Mutational analysis of a minibinder against a clostridial ferredoxin-type protein

The target is a 4Fe-4S ferredoxin-type domain-containing protein from an unclassified Clostridium.

Target sequence: MSKSKQKSYGDAKVICPYYDSQETVQINCAPAVYDSSGLRVVFRSKVKKDEHMRSFCTSYCWKGCPLAQLHDDA

Starting binder sequence: GPPALPALPGDNYFELVQRIGGIDFLIYVDDDPNAPDPEGAVSYEERLRRAEAAGLPPIIRALRFARRLHRITGKPYFVFDASERRWLATLR

Modelled complex:
Amino acid sequence: MSKSKQKSYGDAKVICPYYDSQETVQINCAPAVYDSSGLRVVFRSKVKKDEHMRSFCTSYCWKGCPLAQLHDDA
Amino acid sequence: GPPALPALPGDNYFELVQRIGGIDFLIYVDDDPNAPDPEGAVSYEERLRRAEAAGLPPIIRALRFARRLHRITGKPYFVFDASERRWLATLR
């Protein structure tokens, strides 16, 4: 599958500053831990991934994402 | 590619893949607070005690990472060592 590095979710733009890219059931985020290669979130289904994209990655409420909070506490 | 998913305890979760110190850790969350513990997992406190006694910084860091997520979400988290292919810990 191609990498969706620049893509929005539908017409919505990505808001979260830690978002990198997405795939069908996966979101790739900036690393939250020193000396790590990145943070990859894999979902059981596209529906679950799309719910996460809508709730956080393309939302001004992105700070509610547990993954974004890792960066704030690191 | 990513490691094959292990047999998992619940239905509503996502996997975080985190490489620390050259070791792949798979960190799972379940929306079901009653999701059963995977075989071989111990409590966070016990695994941390063992990892500290053995001088294993990557495991300590992975456990602390999972604990932060658990504190943030209040959901059960499960830590799997993909290199040794075994469950390390449950956080509840």
């Amino acid at each position: 599958m191609s990498k969706s590095k620049q893509k929005s979710y539908g017409d919505a733009k990505v808001i979260c500053p830690y978002y990198d890219s997405q795939e069908t059931v996966q979101i790739n985020c900036a690393p939250a831990v020193y000396d790590s290669s990145g943070l990859r979130v894999v979902f059981r289904s596209k529906v679950k991934k799309d719910e996460h994209m809508r709730s956080f990655c393309t939302s001004y409420c992105w700070k509610g994402c547990p993954l974004a909070q890792l960066h704030d506490d690191a | 590619g990513p490691p094959a998913l292990p047999a998992l305890p619940g239905d509503n979760y996502f996997e975080l893949v985190q490489r620390i110190g050259g070791i792949d850790f798979l960190i799972y969350v379940d929306d079901d607070p009653n999701a059963p513990d995977p075989e071989g997992a111990v409590s966070y406190e016990e695994r941390l005690r063992r990892a500290e006694a053995a001088g294993l910084p990557p495991i300590i860091r992975a456990l602390r990472f999972a604990r932060r997520l658990h504190r943030i979400t209040g959901k059960p988290y499960f830590v799997f060592d993909a290199s040794e292919r075994r469950w390390l810990a449950t956080l509840r």

All structures and effects described here are computed rather than measured, with each effect obtained by comparing predicted interfaces.

1. The mutation I72H, in the binder's second helix, is predicted to weaken binding. In the starting design, which serves as the first baseline, I72 rests against P66 and Q69 of a target helix. With histidine, the complex cannot be modelled reliably. A polar ring may be a poor partner for the nonpolar surface of proline.

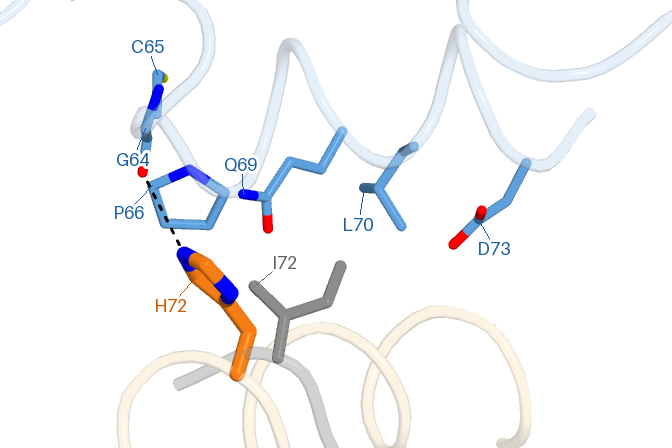
The I72H site near target P66, Q69 and L70, with the old side chain in gray, the new one in orange and target residues in blue. Here and below, any dashes link polar atoms that lie close in one sampled model; a bond that most other predictions lack is treated as absent in the text.

2. Together, L8W and I72L are predicted to be deleterious. Binder loop residue L8 only grazes target R44, and tryptophan finds no lasting partner, although the backbone of binder D11 gains a hydrogen bond to R44. Leucine at 72 retains the contacts with target P66 and Q69. The loss cannot be assigned to either mutation.

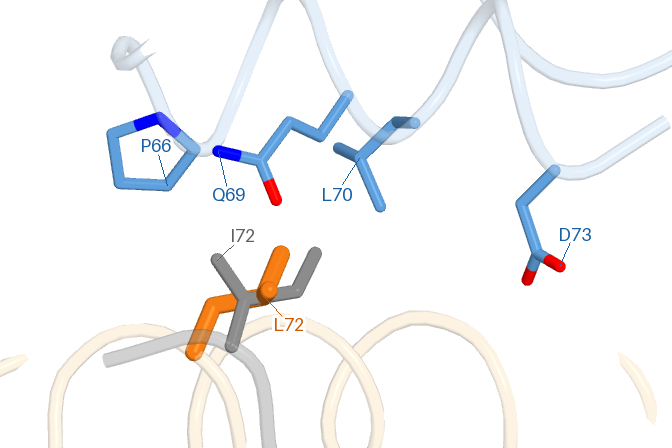
I72L beside target P66, Q69, L70 and D73.

3. A design carrying I72Q is predicted to bind more weakly. Where isoleucine meets target P66 and Q69, glutamine leaves the binder's placement uncertain. As with histidine, this suggests that the site prefers a hydrophobic side chain.

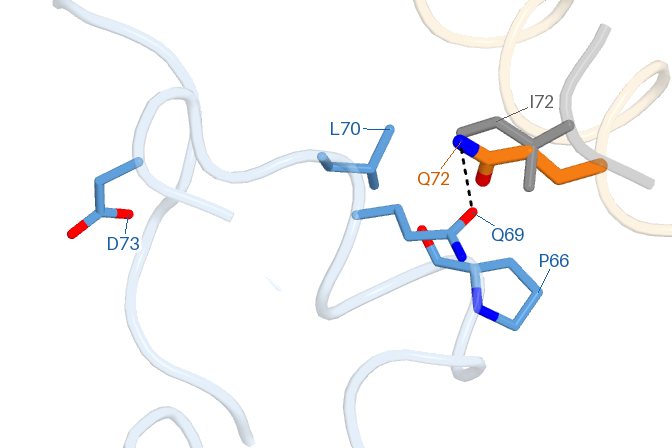
I72Q with target P66, Q69, L70 and D73.

4. The pair L8I and L69V is predicted to weaken binding. I8 forms a backbone hydrogen bond to target R44. In the binder's second helix, L69 touches target P66 and L70, whereas the shorter valine reaches only L70. Reduced hydrophobic contact is a plausible cause, though the two mutations are not separated.

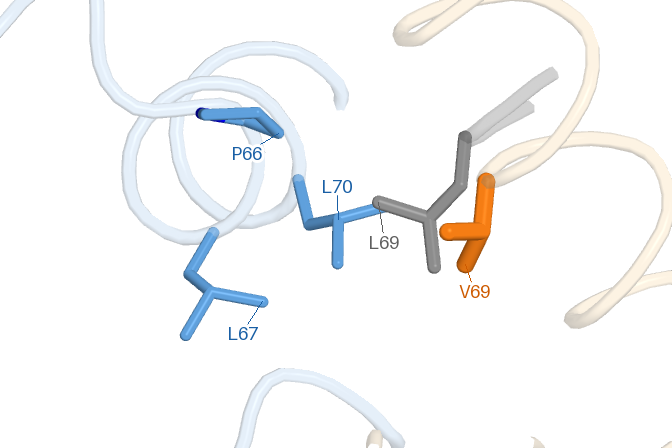
L69V facing target P66, L67 and L70.

5. P2I, in the binder's N-terminal loop, is predicted to be neutral. Isoleucine lies against target R40, which proline only brushes, while binder R61 exchanges its hydrogen bond to the backbone of target Y34 for packing with that residue. These changes bring no net advantage, and the baseline stands.

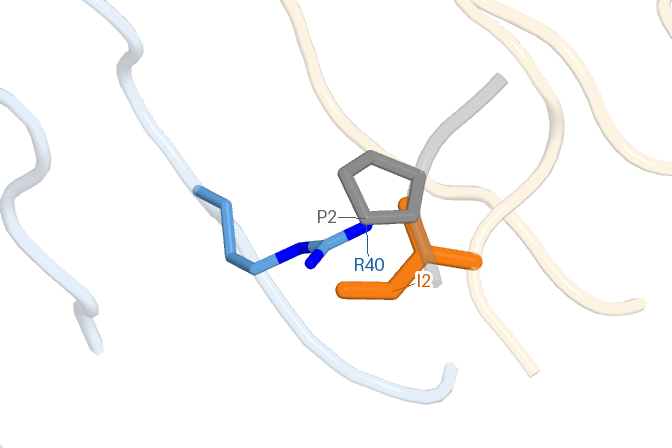
P2I next to target R40.

6. R68Y is predicted to be strongly deleterious. From the binder's second helix, R68 lies along target L70 and D73, donates a hydrogen bond to the L70 backbone and forms a salt bridge with D73. The tyrosine design yields no dependable model of the complex. Tyrosine lacks the charge and flexible reach of arginine, which probably suit this end of the target helix.

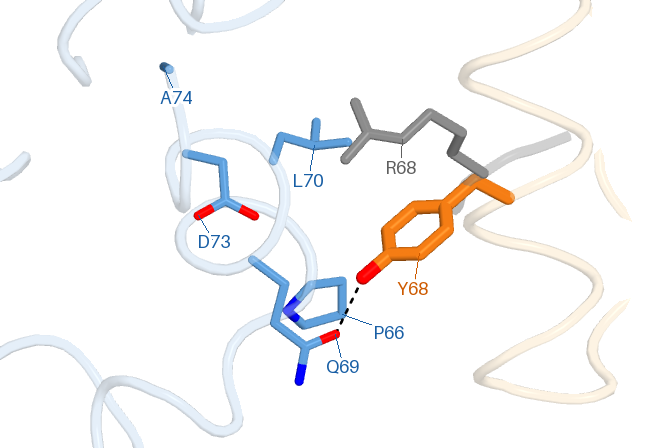
R68Y among target P66, Q69, L70, D73 and A74.

7. With L69F, the binder is predicted to bind more weakly. Phenylalanine keeps the contact with target L70 but trades P66 for L67, and neighbouring binder R68 no longer packs against target D73. Both this ring and the earlier valine lose P66, so fit seems to matter here as well as hydrophobicity.

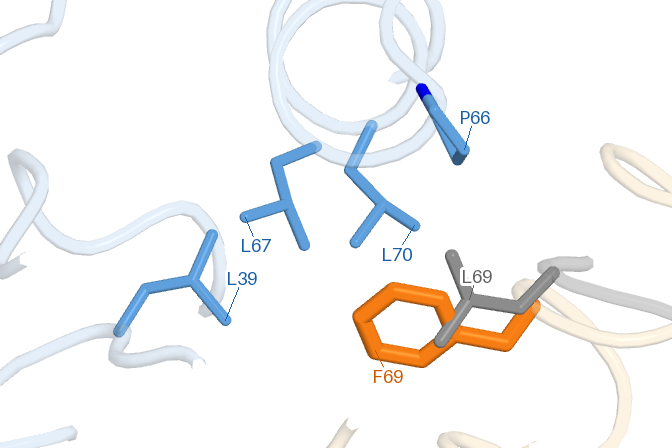
L69F with target L39, P66, L67 and L70.

8. Combining G21V with L69W is predicted to weaken binding greatly. Binder G21 lies in a loop, marginally in contact with target D35, and L69 sits against target P66 and L70. The mutant's binding mode is unresolved. Tryptophan may crowd the helical contact, or valine may restrict a backbone that needs glycine's freedom.

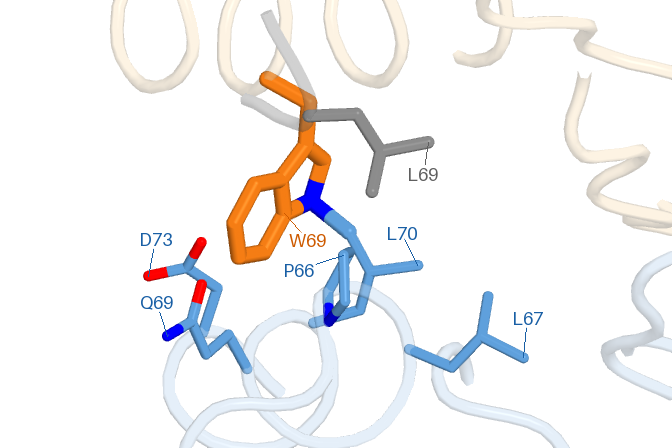
L69W near target P66, L67, Q69, L70 and D73.

9. The predicted effect of Y13F is neutral. Removing the hydroxyl from this binder loop residue ends its regular contact with target R44, which therefore appears to contribute little. The starting design remains the baseline.

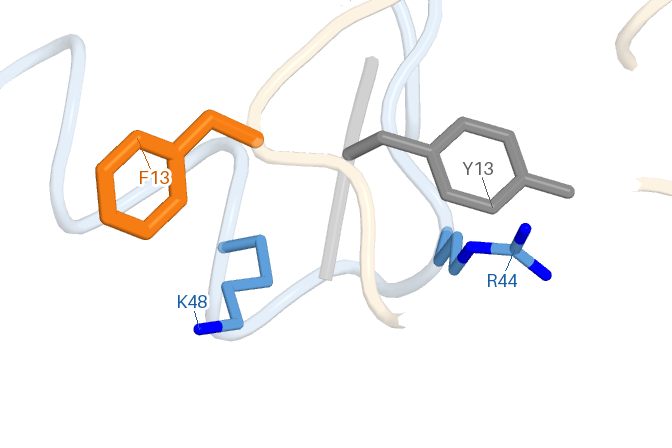
Y13F with target R44 and K48.

10. E15Y, in the binder's first strand, is predicted to strengthen binding greatly. The backbone hydrogen bond to target V42 persists, and the ring now lies against that valine. Further along, binder I20 gains contacts with target V33 and S36, and binder G21 gains a backbone hydrogen bond with target D35. Binder R61 loses its bond to target Y34, and binder R68 its packing against target D73. The gain could reflect the added ring or the removal of a charge beside a nonpolar residue. This design becomes the baseline.

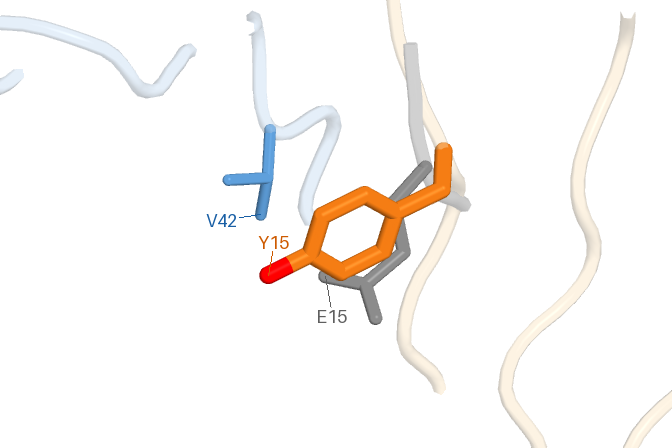
E15Y alongside target V42.

11. Adding P9K and V17K is predicted to be beneficial. Binder loop position 9 has no consistent target partner before or after. In the first strand, K17 preserves valine's backbone hydrogen bond and side-chain contact with target R40 and also reaches target V42. Its long aliphatic stem may compensate for bringing a positive charge near R40, although an indirect effect of P9K is possible. Both mutations enter the baseline.

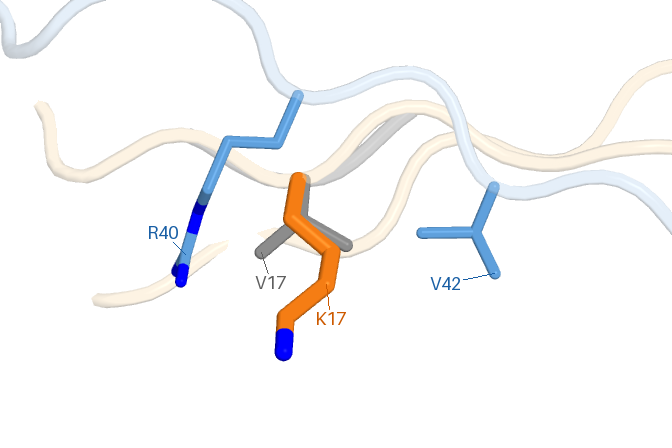
V17K beside target R40 and V42.

12. D24I, in the binder's second strand, is predicted to leave binding essentially unchanged. Neither side chain engages the target persistently, and binder K17 loses its contact with target V42. The mutation is not retained.

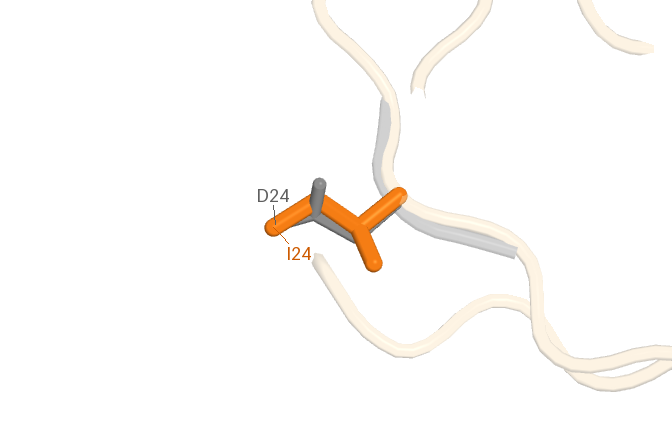
D24I, with no target residue close enough to be drawn.

13. The design with Y13F and K17L is predicted to bind more weakly. Binder F13 makes only glancing contact with target R44. Leucine at 17 maintains the backbone bond and packing with target R40, but loses V42 along with the nearby like charge. Binder Q18 gains a hydrogen bond to target S36, while binder R19 loses a backbone bond to target S37. Since Y13F alone is neutral on an earlier baseline, K17L is the likelier cause. The V42 contact may not explain it, as design 12 loses that contact without penalty.

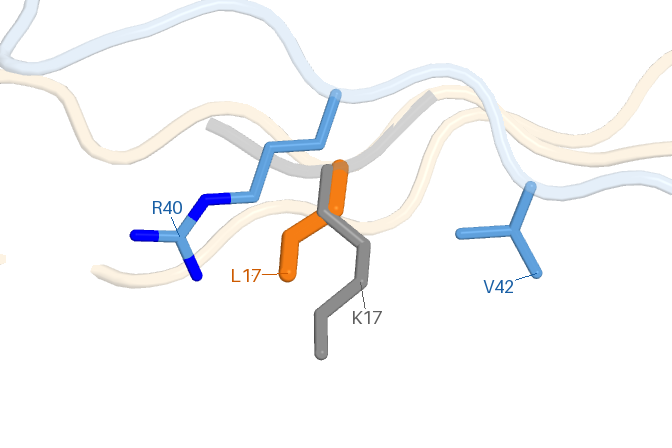
K17L with target R40 and V42.

14. Q18F with I72L is predicted to be neutral. In the binder's first strand, F18 contacts target L39 as glutamine does. L72 adds target L70 to P66 and Q69, and binder F65 gains target A32. However, binder K17 and L69 lose contact with target V42 and P66 respectively, and the backbone bond from binder G21 to target D35 disappears. Gains and losses may cancel, and the baseline is unchanged.

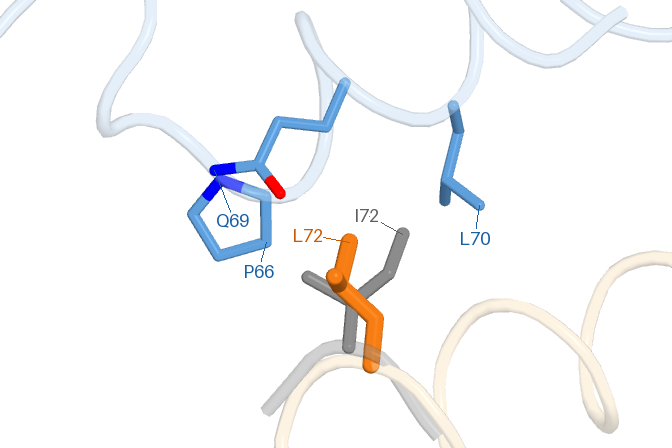
I72L against target P66, Q69 and L70.

15. Y15A is predicted to strengthen binding. Alanine gives up the ring's contact with target V42 but keeps the backbone hydrogen bond. Binder Y13 now reaches target L67, and binder F14 gains target V42 and R44. The ring is thus dispensable, and the benefit in design 10 may have come largely from removing glutamate. A small side chain perhaps lets its neighbours settle closer. This design becomes the baseline.

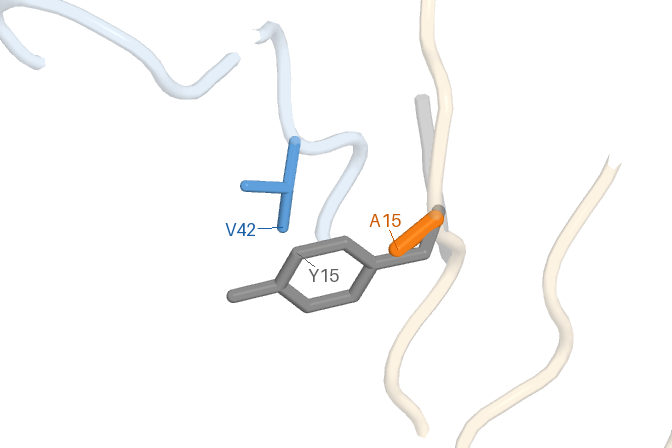
Y15A next to target V42.

16. L8M is predicted to have no appreciable effect. In this baseline, binder L8 lies against target R44. Methionine does not sustain that contact, and binder Y13 loses target L67, so neither interaction seems essential. Leucine is retained.

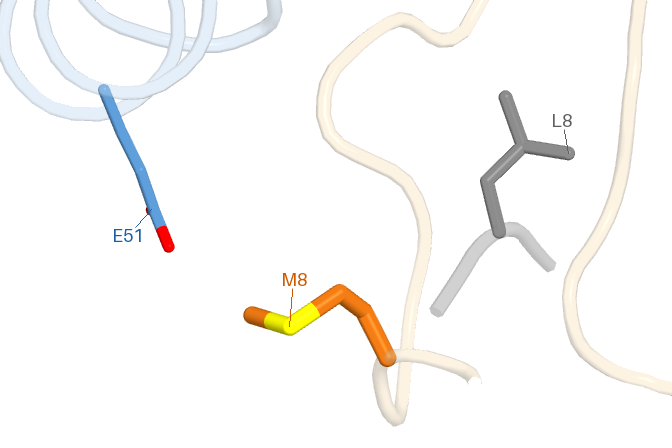
L8M near target E51, with the old binder superimposed on the new pose.

17. The R68L design is predicted to bind far more weakly. Leucine still touches target L70 and D73, but cannot hydrogen-bond to the L70 backbone. Binder L8 and Y13 also lose target R44 and L67, and binder F14 loses its backbone bond with target V42. Binder R61 gains a hydrogen bond to target Y34 and a salt bridge with target D35, without rescuing the design. Because R68 has no salt bridge in this baseline, its bond to L70 is the likelier anchor.

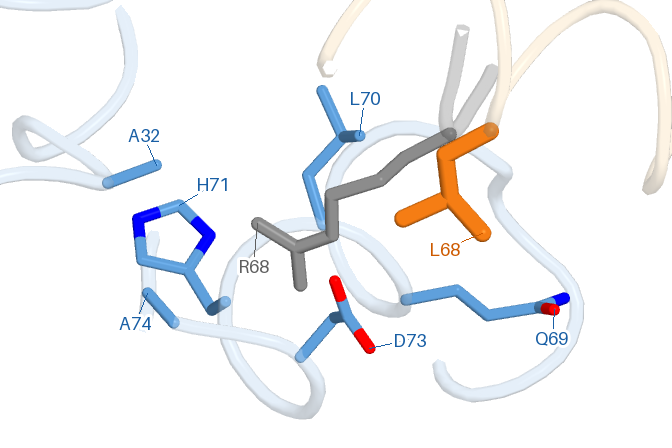
R68L with target A32, Q69, L70, H71, D73 and A74.

18. L8W together with L16P is predicted to be strongly deleterious. W8 replaces packing against target R44 with a backbone hydrogen bond. In the binder's first strand, L16 nestles among target L39, V41 and L67, which proline scarcely reaches. Binder Y13 loses target V41, F43 and L67, although binder F14 gains V41 and binder I72 gains target L70. Proline lacks an amide hydrogen and suits strands poorly, making it the probable cause, but L8W also appears in the deleterious design 2.

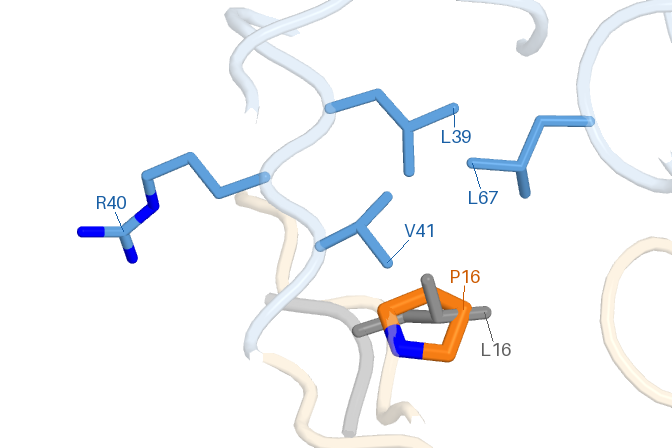
L16P facing target L39, R40, V41 and L67.

Design 15 is the best overall. It differs from the start by P9K, E15A and V17K, is predicted to bind far more tightly, and has a confidently modelled interface.

Final binder sequence: GPPALPALKGDNYFALKQRIGGIDFLIYVDDDPNAPDPEGAVSYEERLRRAEAAGLPPIIRALRFARRLHRITGKPYFVFDASERRWLATLR

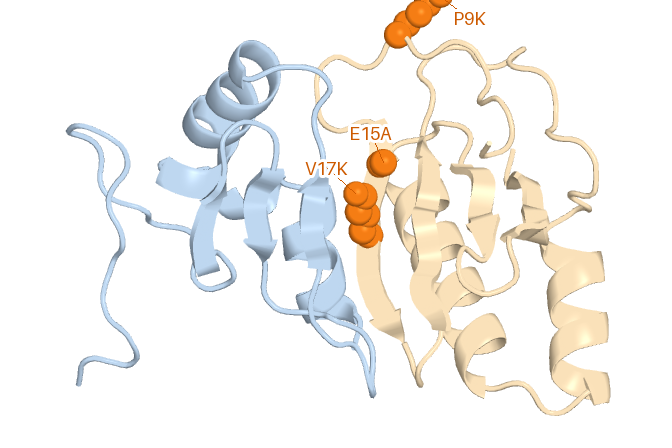
The final complex, with the target in pale blue, the binder in pale orange and side chains that differ from the start as orange spheres.

The predictions favor a binder that pairs with the target's strand and adjoining loop while covering its helix. Binder F14, A15, K17, R19 and G21 form backbone hydrogen bonds with target V42, R40, S37 and D35. Position 15 does best with small, uncharged alanine, and lysine appears preferable at 17, although it is never tested alone. Binder Y13, F14 and L16 provide aromatic and aliphatic cover for target L39, V41, F43 and L67, while binder I20 and F65 meet target V33.

Against the target helix, the predictions favor arginine at binder position 68 to bond with the L70 backbone, leucine at 69 to fit P66 and L70, and an aliphatic residue such as isoleucine at 72. They disfavor glutamate at 15, tyrosine or leucine at 68, phenylalanine at 69 and polar residues at 72. Proline at 16 and valine or tryptophan at 69 also appear unfavorable, on evidence from paired mutations only. The single substitutions tried at binder positions 2, 8, 13 and 24 offer no predicted gain.